The target is a bacterial PhoU domain-containing protein, or possibly one domain of it. Its binding site is a mostly helical surface where hydrophobic and aromatic side chains lie among charged ones.

Target sequence: MYHLLNELFEGVYQGLEMAVCAVRENNQTVAQEVVAMKEEVNRRTQAELERQSHSLAQGDGARLDVLNAEFELTDKLKRIYSLSKRIAKYWL

The binder is a 78-residue minibinder that lays two helices against this surface.

Starting binder sequence: MNKKEFEEFLKTADIILKKVKRARKMLRELIKEVEKKGISEKIKAEVIELAENLIEVYGEYRENMLELIELEEEGVLS

Backbone model:
Amino acid sequence: MYHLLNELFEGVYQGLEMAVCAVRENNQTVAQEVVAMKEEVNRRTQAELERQSHSLAQGDGARLDVLNAEFELTDKLKRIYSLSKRIAKYWL
Amino acid sequence: MNKKEFEEFLKTADIILKKVKRARKMLRELIKEVEKKGISEKIKAEVIELAENLIEVYGEYRENMLELIELEEEGVLS
Repeated sequence: MYHLLNELFEGVYQGLEMAVCAVRENNQTVAQEVVAMKEEVNRRTQAELERQSHSLAQGDGARLDVLNAEFELTDKLKRIYSLSKRIAKYWL
Repeated sequence: MNKKEFEEFLKTADIILKKVKRARKMLRELIKEVEKKGISEKIKAEVIELAENLIEVYGEYRENMLELIELEEEGVLS
């Protein structure tokens, strides 16, 4: 249901928060932790995309607007992590 | 969805929206610090883009949650 999308959000939010910390504190250790989150963020992203793909394959057109919004959210969240990672990598 | 699950859904949605607002505030403050310290224009641009993406996430997440609430109240969710 929504918990996979929310788990992806929590991981991305943590990465963003740590990237902000890395810049503010000039903290290389925190920056490395943001980069290290890549595999977990990818795992949560893939799990959510697979959930969305399964829902689409069930052919429920009545919920297409919700599914499209969830896809766009997933894309934006992945972008937010990518930006957070690039910001953090600047300090490495 | 049963009543307990719906209440947990509402609590989770509220927490996430508050976290998005908090993140946007952190980024606005970070932009000011980046400008004040004269840190790379590349970092500044990326922090601004990050803030722009959070605005979109806030709106999209909020509207999706409101739609799901409406569907649940109508008994359409399965």

All structures and effects described here are computed, by predicting each complex and assessing its interface, rather than measured. Edits always refer to binder residues.

## Mutant 1: position 60

E60N, in the second helix, is predicted to improve binding. The glutamate lies against target L73 and K76, but also near the negative target E72. Asparagine only grazes target A69, so the benefit may come from relieving charge repulsion, although the binder also shifts. E60N is carried forward.

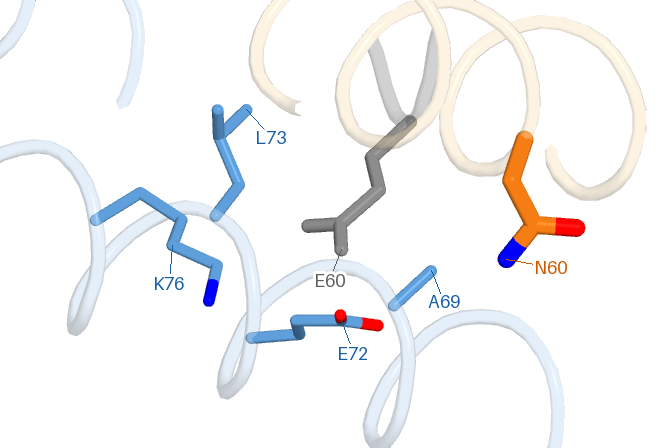
E60N near target A69, E72, L73 and K76, with the old side chain gray, the new one orange and target residues blue. Only one of the repeated predictions is pictured each time, with dashes for its possible hydrogen bonds; the description keeps to bonds found in a majority of the models.

## Mutant 2: position 47

With V47I, also in the second helix, computed binding falls sharply from the best design so far. Valine touches target L83, whereas isoleucine touches target I87, and several first-helix contacts disappear. The extra methyl group may disturb the fit, but the contacts hardly explain so large a loss.

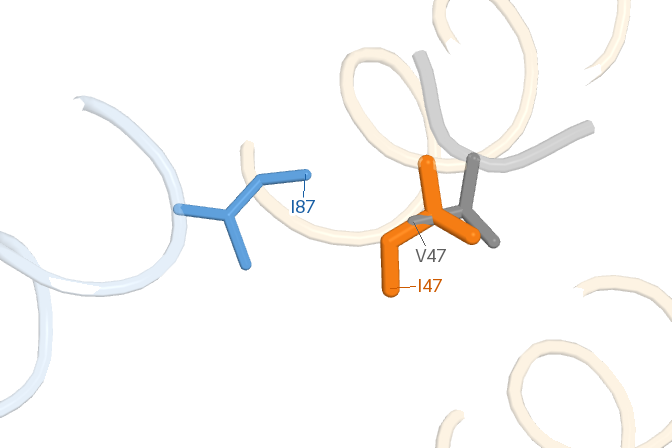
V47I beside target I87, with the old binder laid onto the new pose.

## Mutant 3: both helices

E29M, I43V and N60F together leave computed binding about level. Phenylalanine reaches target Y2, L5, A69, E70 and L73, while M29 gives up a salt bridge to target R24 and V43 moves from target R86 and I87 to Y90. Gains and losses may cancel, and the edits are not kept.

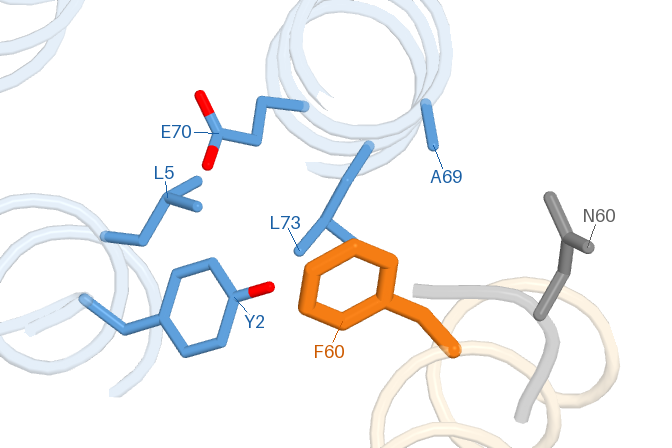
N60F among target Y2, L5, A69, E70 and L73.

## Mutant 4: along the second helix

The predicted effect of I43V, E46D, L50I and M65E is negative. D46 preserves the salt bridge to target R86, but I50 trades target K76 and R79 for L16. E65 abandons the methionine's contacts with target M1, Y2 and V66. Lost nonpolar packing is a plausible cause, though no edit is isolated here.

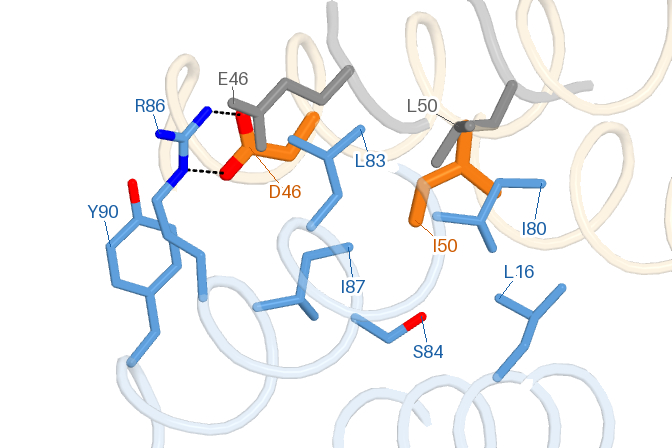
L50I and E46D near target L16, I80, L83, R86 and I87, with the old binder laid onto the new pose.

## Mutant 5: later in the second helix

L54D, V57S, L68Y and E72K are predicted to impair binding severely. D54 leaves target I80 for K76, and S57 retains little of valine's packing against target E72, L73 and K76. Y68 makes no lasting contact, and K72 loses a salt bridge to target R63. Polar groups probably cover this nonpolar stretch poorly.

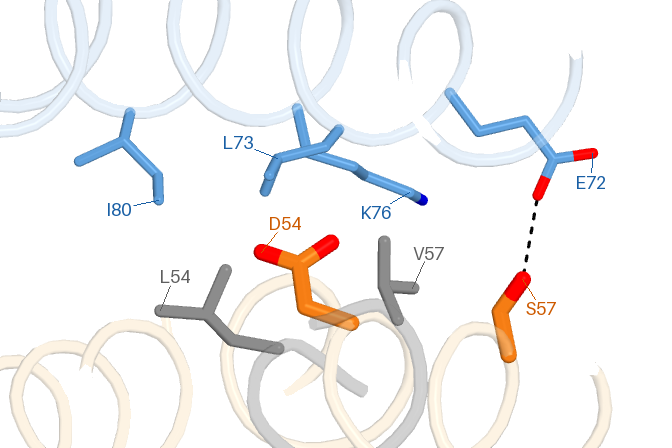
L54D and V57S near target E72, L73, K76 and I80.

## Mutant 6: position 50

Computed binding goes down with L50I alone. Leucine spans target K76, R79, I80 and L83, while isoleucine reaches only the last two. Branching closer to the backbone seems to suit this spot less well, and could account for the predicted loss in mutant 4.

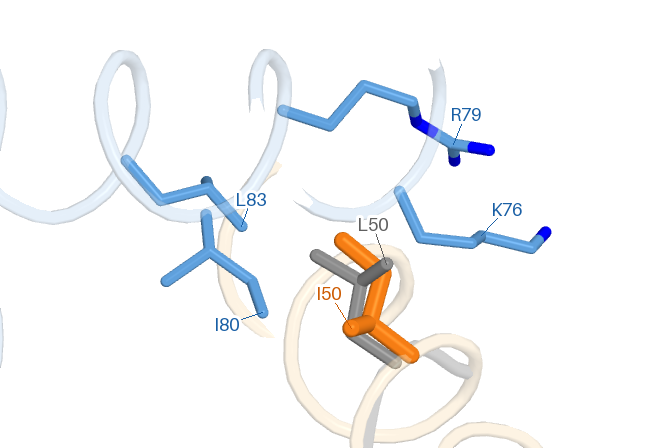
L50I beside target K76, R79, I80 and L83.

## Mutant 7: the first helix and the tail

K37E, M65L, L68Q and L77F have a strongly negative predicted effect. E37 still touches target W91, but L65 merely brushes target Y2 and V66, which methionine packs against. Both Q68 and, in the terminal loop, F77 lose target A62. Thinner packing at this end of the site may be responsible.

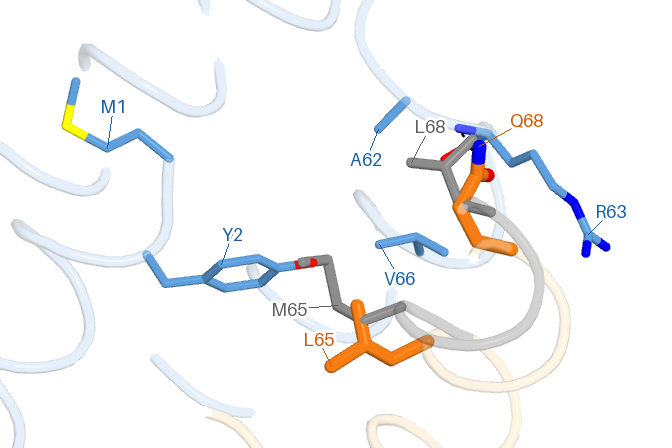
L68Q and M65L near target M1, Y2, A62, R63 and V66.

## Mutant 8: positions 16, 46, 50 and 65

Combining I16P, E46D, L50I and M65E lowers computed binding greatly. P16 holds target F9 but loses N6, D46 still pairs with target R86, I50 slips off target I80, and E65 loses its contacts. This is mutant 4 with I16P in place of I43V, so proline straining the first helix may explain the steeper fall.

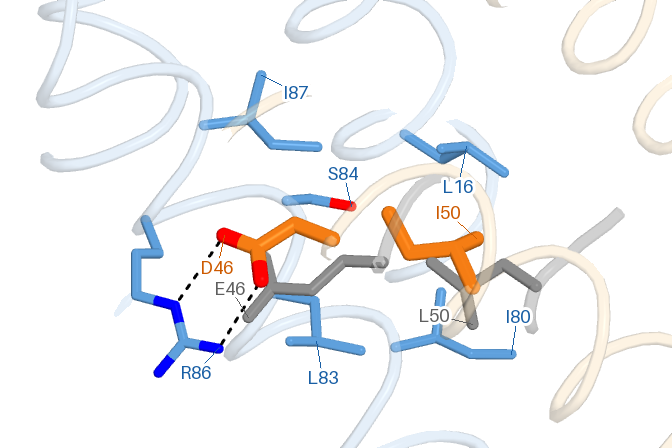
L50I and E46D near target L16, I80, L83, R86 and I87, with the old binder laid onto the new pose.

## Mutant 9: positions 14, 26 and 64

Computed binding goes up with D14E, M26E and N64L. In the second helix, leucine packs against target Y2, A69 and E70, whereas asparagine touches target D65 and V66. In the first, E26 trades some of methionine's packing for a salt bridge to target R24, though it lies near the like-charged target E17. Position 14 makes no lasting contact either way.

The new packing or the salt bridge could help, as could the accompanying shift of the binder. All three edits join E60N in the best design so far.

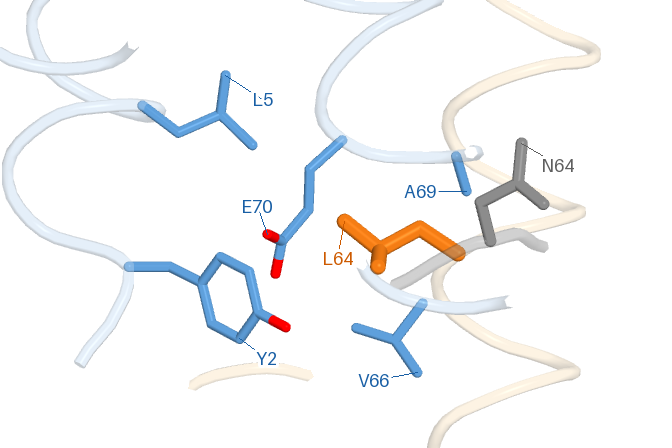
N64L near target Y2, L5, V66, A69 and E70, with the old binder laid onto the new pose.

## Mutant 10: loops and second helix

I39F, E46Y, L68E and L77Q make little predicted difference and are not kept. F39, between the helices, adds target V23 to its contact with W91. Y46 loses the salt bridge to target R86 but adds packing on L83. E68 gives up target V66 for polar bonds to Y2 and R63, and Q77 loses a faint contact. These exchanges may balance.

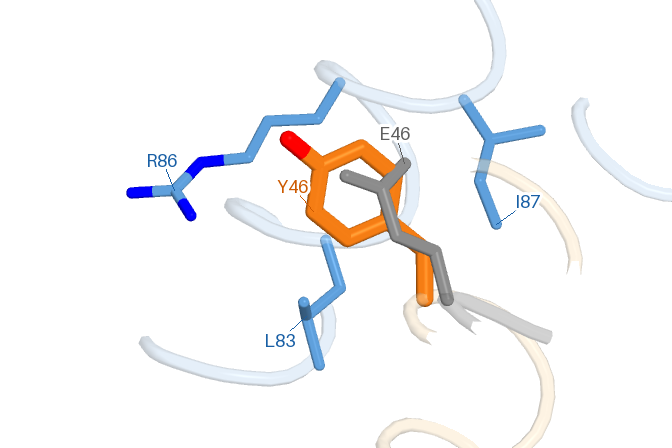
E46Y beside target L83, R86 and I87.

## Mutant 11: mainly the first helix

I16L, R22E, L30F and E67D bring a large drop in computed binding. E22 loses arginine's hydrogen bond to target Y13. The others keep their partners: L16 touches target F9, F30 touches target V20, V23 and R24, and D67 stays near target D65. These contacts leave the size of the drop unexplained.

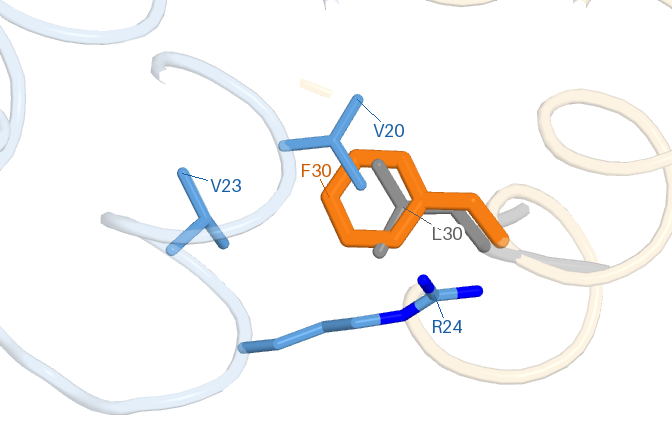
L30F against target V20, V23 and R24.

## Mutant 12: position 41

With E41D, early in the second helix, computed binding is essentially unchanged. Neither side chain has a steady partner on the target, so shortening it probably matters little. E41 stays.

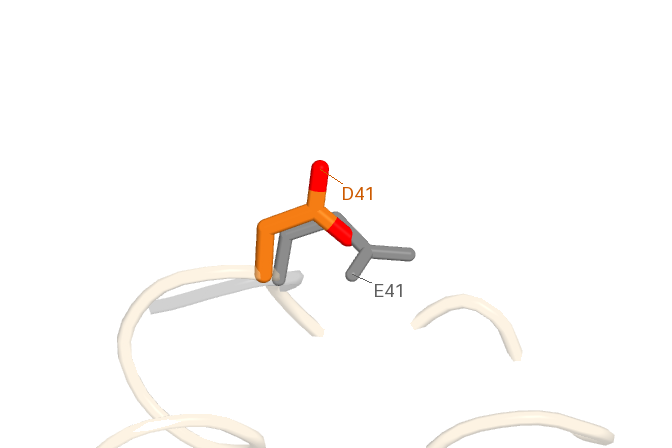
E41D, with no target residue close enough to be drawn.

## Mutant 13: position 46

The predicted effect of E46N is neutral. Asparagine replaces the salt bridge to target R86 with a hydrogen bond and still packs against target R86 and I87. A negative charge therefore appears optional here, though E46 is retained.

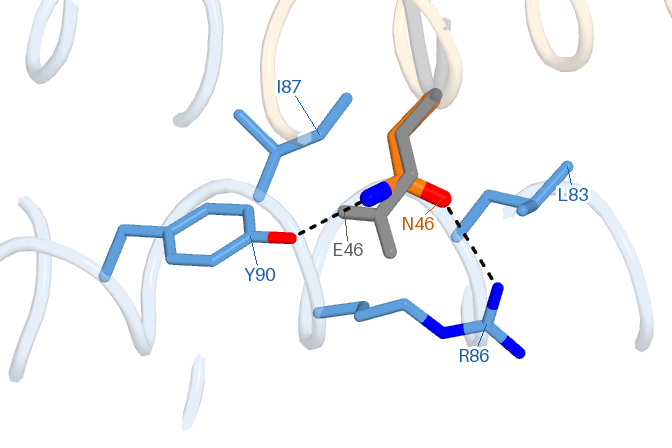
E46N near target L83, R86, I87 and Y90.

## Mutant 14: positions 30, 33, 47 and 54

L30Y, E33W, V47T and L54M are predicted to impair binding. Y30 loses leucine's contact with target R24, and W33 lies against that arginine without glutamate's salt bridge. T47 still grazes target I87, and M54 keeps target L16 and I80. The poorer pairing with the arginine is one likely contributor.

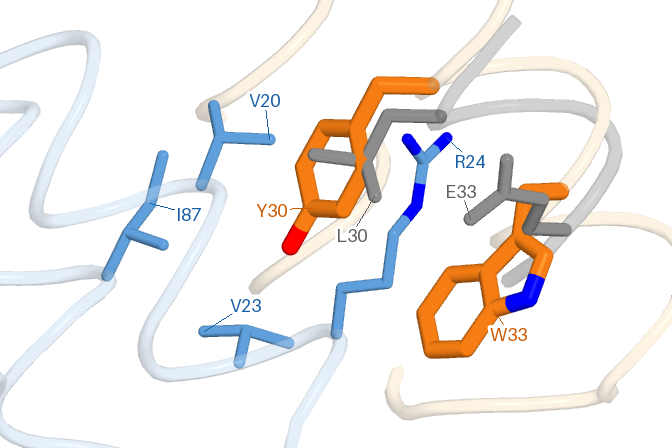
L30Y and E33W near target V20, V23, R24 and I87.

## Mutant 15: positions 9, 23, 53 and 64

Computed binding goes down steeply with F9H, A23F, N53D and L64K. Unlike the small alanine, F23 reaches deep among target F9, V12, Y13, L16, L77 and I80, and D53 gains a salt bridge to target K76. However, H9 loses target Y2, and K64 leaves target Y2, A69 and E70. The bulky ring may displace the binder, so added contacts need not mean a better fit.

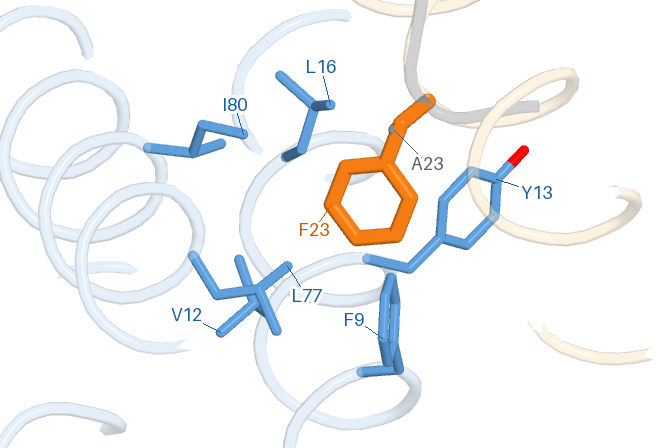
A23F among target F9, V12, Y13, L16, L77 and I80, with the old binder laid onto the new pose.

## Mutant 16: positions 27, 30, 33 and 46

For L27R, L30F, E33D and E46D, the predicted effect is strongly negative. D33 and D46 preserve the salt bridges to target R24 and R86, and F30 adds target I87. R27 loses leucine's light contact with target L16 and V20, and its charge may be unwelcome beside them. Every mutant with an aromatic at position 30 fares worse, but none isolates that edit.

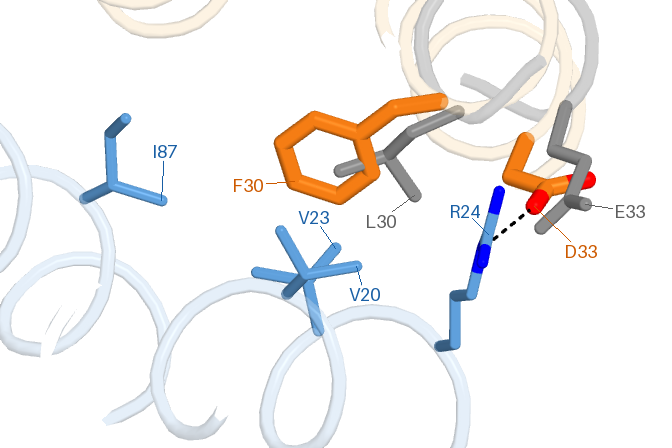
L30F and E33D near target V20, V23, R24 and I87.

## Mutant 17: positions 16, 22, 29 and 56

I16A, R22N, E29D and E56P are predicted to improve binding. A16 still touches target F9, and D29 still grazes target R24. N22 loses the hydrogen bond to target Y13, and P56 touches target K76 without the former salt bridge. Elsewhere, binder A23 settles against target L16 and binder E49 pairs with target R86.

Smaller side chains may let the helices seat better, but the contacts give no clear explanation, especially with a proline inside a helix. All four edits are carried forward.

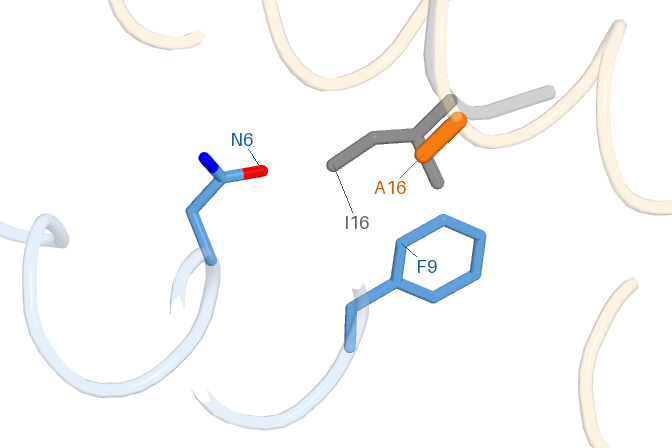
I16A beside target N6 and F9.

## Mutant 18: positions 27, 47, 50 and 54

L27Y, V47N, L50W and L54M reduce computed binding drastically. The original residues face the hydrophobic patch formed by target L16, V20, I80, L83 and I87. The mutant cannot be placed reliably, so its contacts are unknown. Two large rings and a polar amide may be too disruptive for this patch.

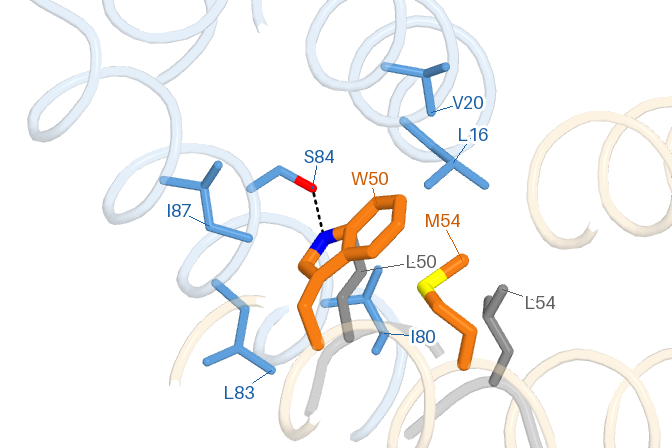
L50W and L54M near target L16, V20, I80, L83 and I87.

## What the predictions favor

The best design overall is mutant 17, which carries D14E, I16A, R22N, M26E, E29D, E56P, E60N and N64L. Its interface is confidently modelled, and its predicted binding is far better than that of the starting design.

Final binder sequence: MNKKEFEEFLKTAEIALKKVKNARKELRDLIKEVEKKGISEKIKAEVIELAENLIPVYGNYRELMLELIELEEEGVLS

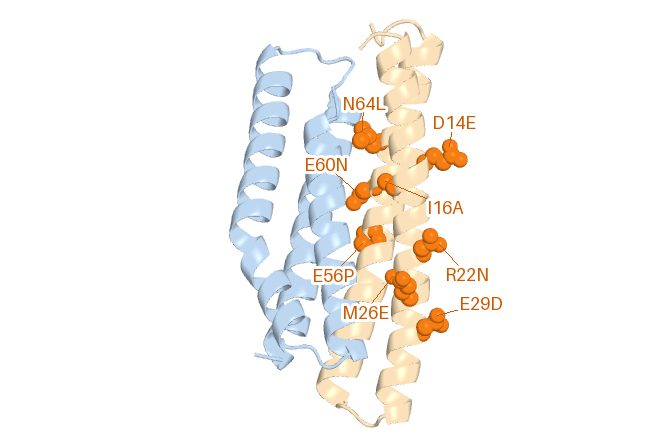
The whole final complex, with the target pale blue, the binder pale orange and side chains that differ from the start as orange spheres.

The predictions favor medium-sized aliphatic side chains at the center: binder L50, L54 and V57 over target L16, I80 and L83, and binder L30 over target V20 and V23. Binder F9, L64 and L68 cover the end around target Y2, V66 and A69, while A16 suffices against target F9.

At the edges, binder K19 pairs with target E10, and binder E33, E46 and E49 meet the target's arginines, although position 46 also accepts asparagine. Position 60 does better uncharged, probably because target E72 is nearby.

The clearest edits to avoid are V47I and L50I, each unfavorable alone. Combined edits also argue, less firmly, against aromatics at 23 and 30, proline at 16, and bulky or charged replacements within the hydrophobic center.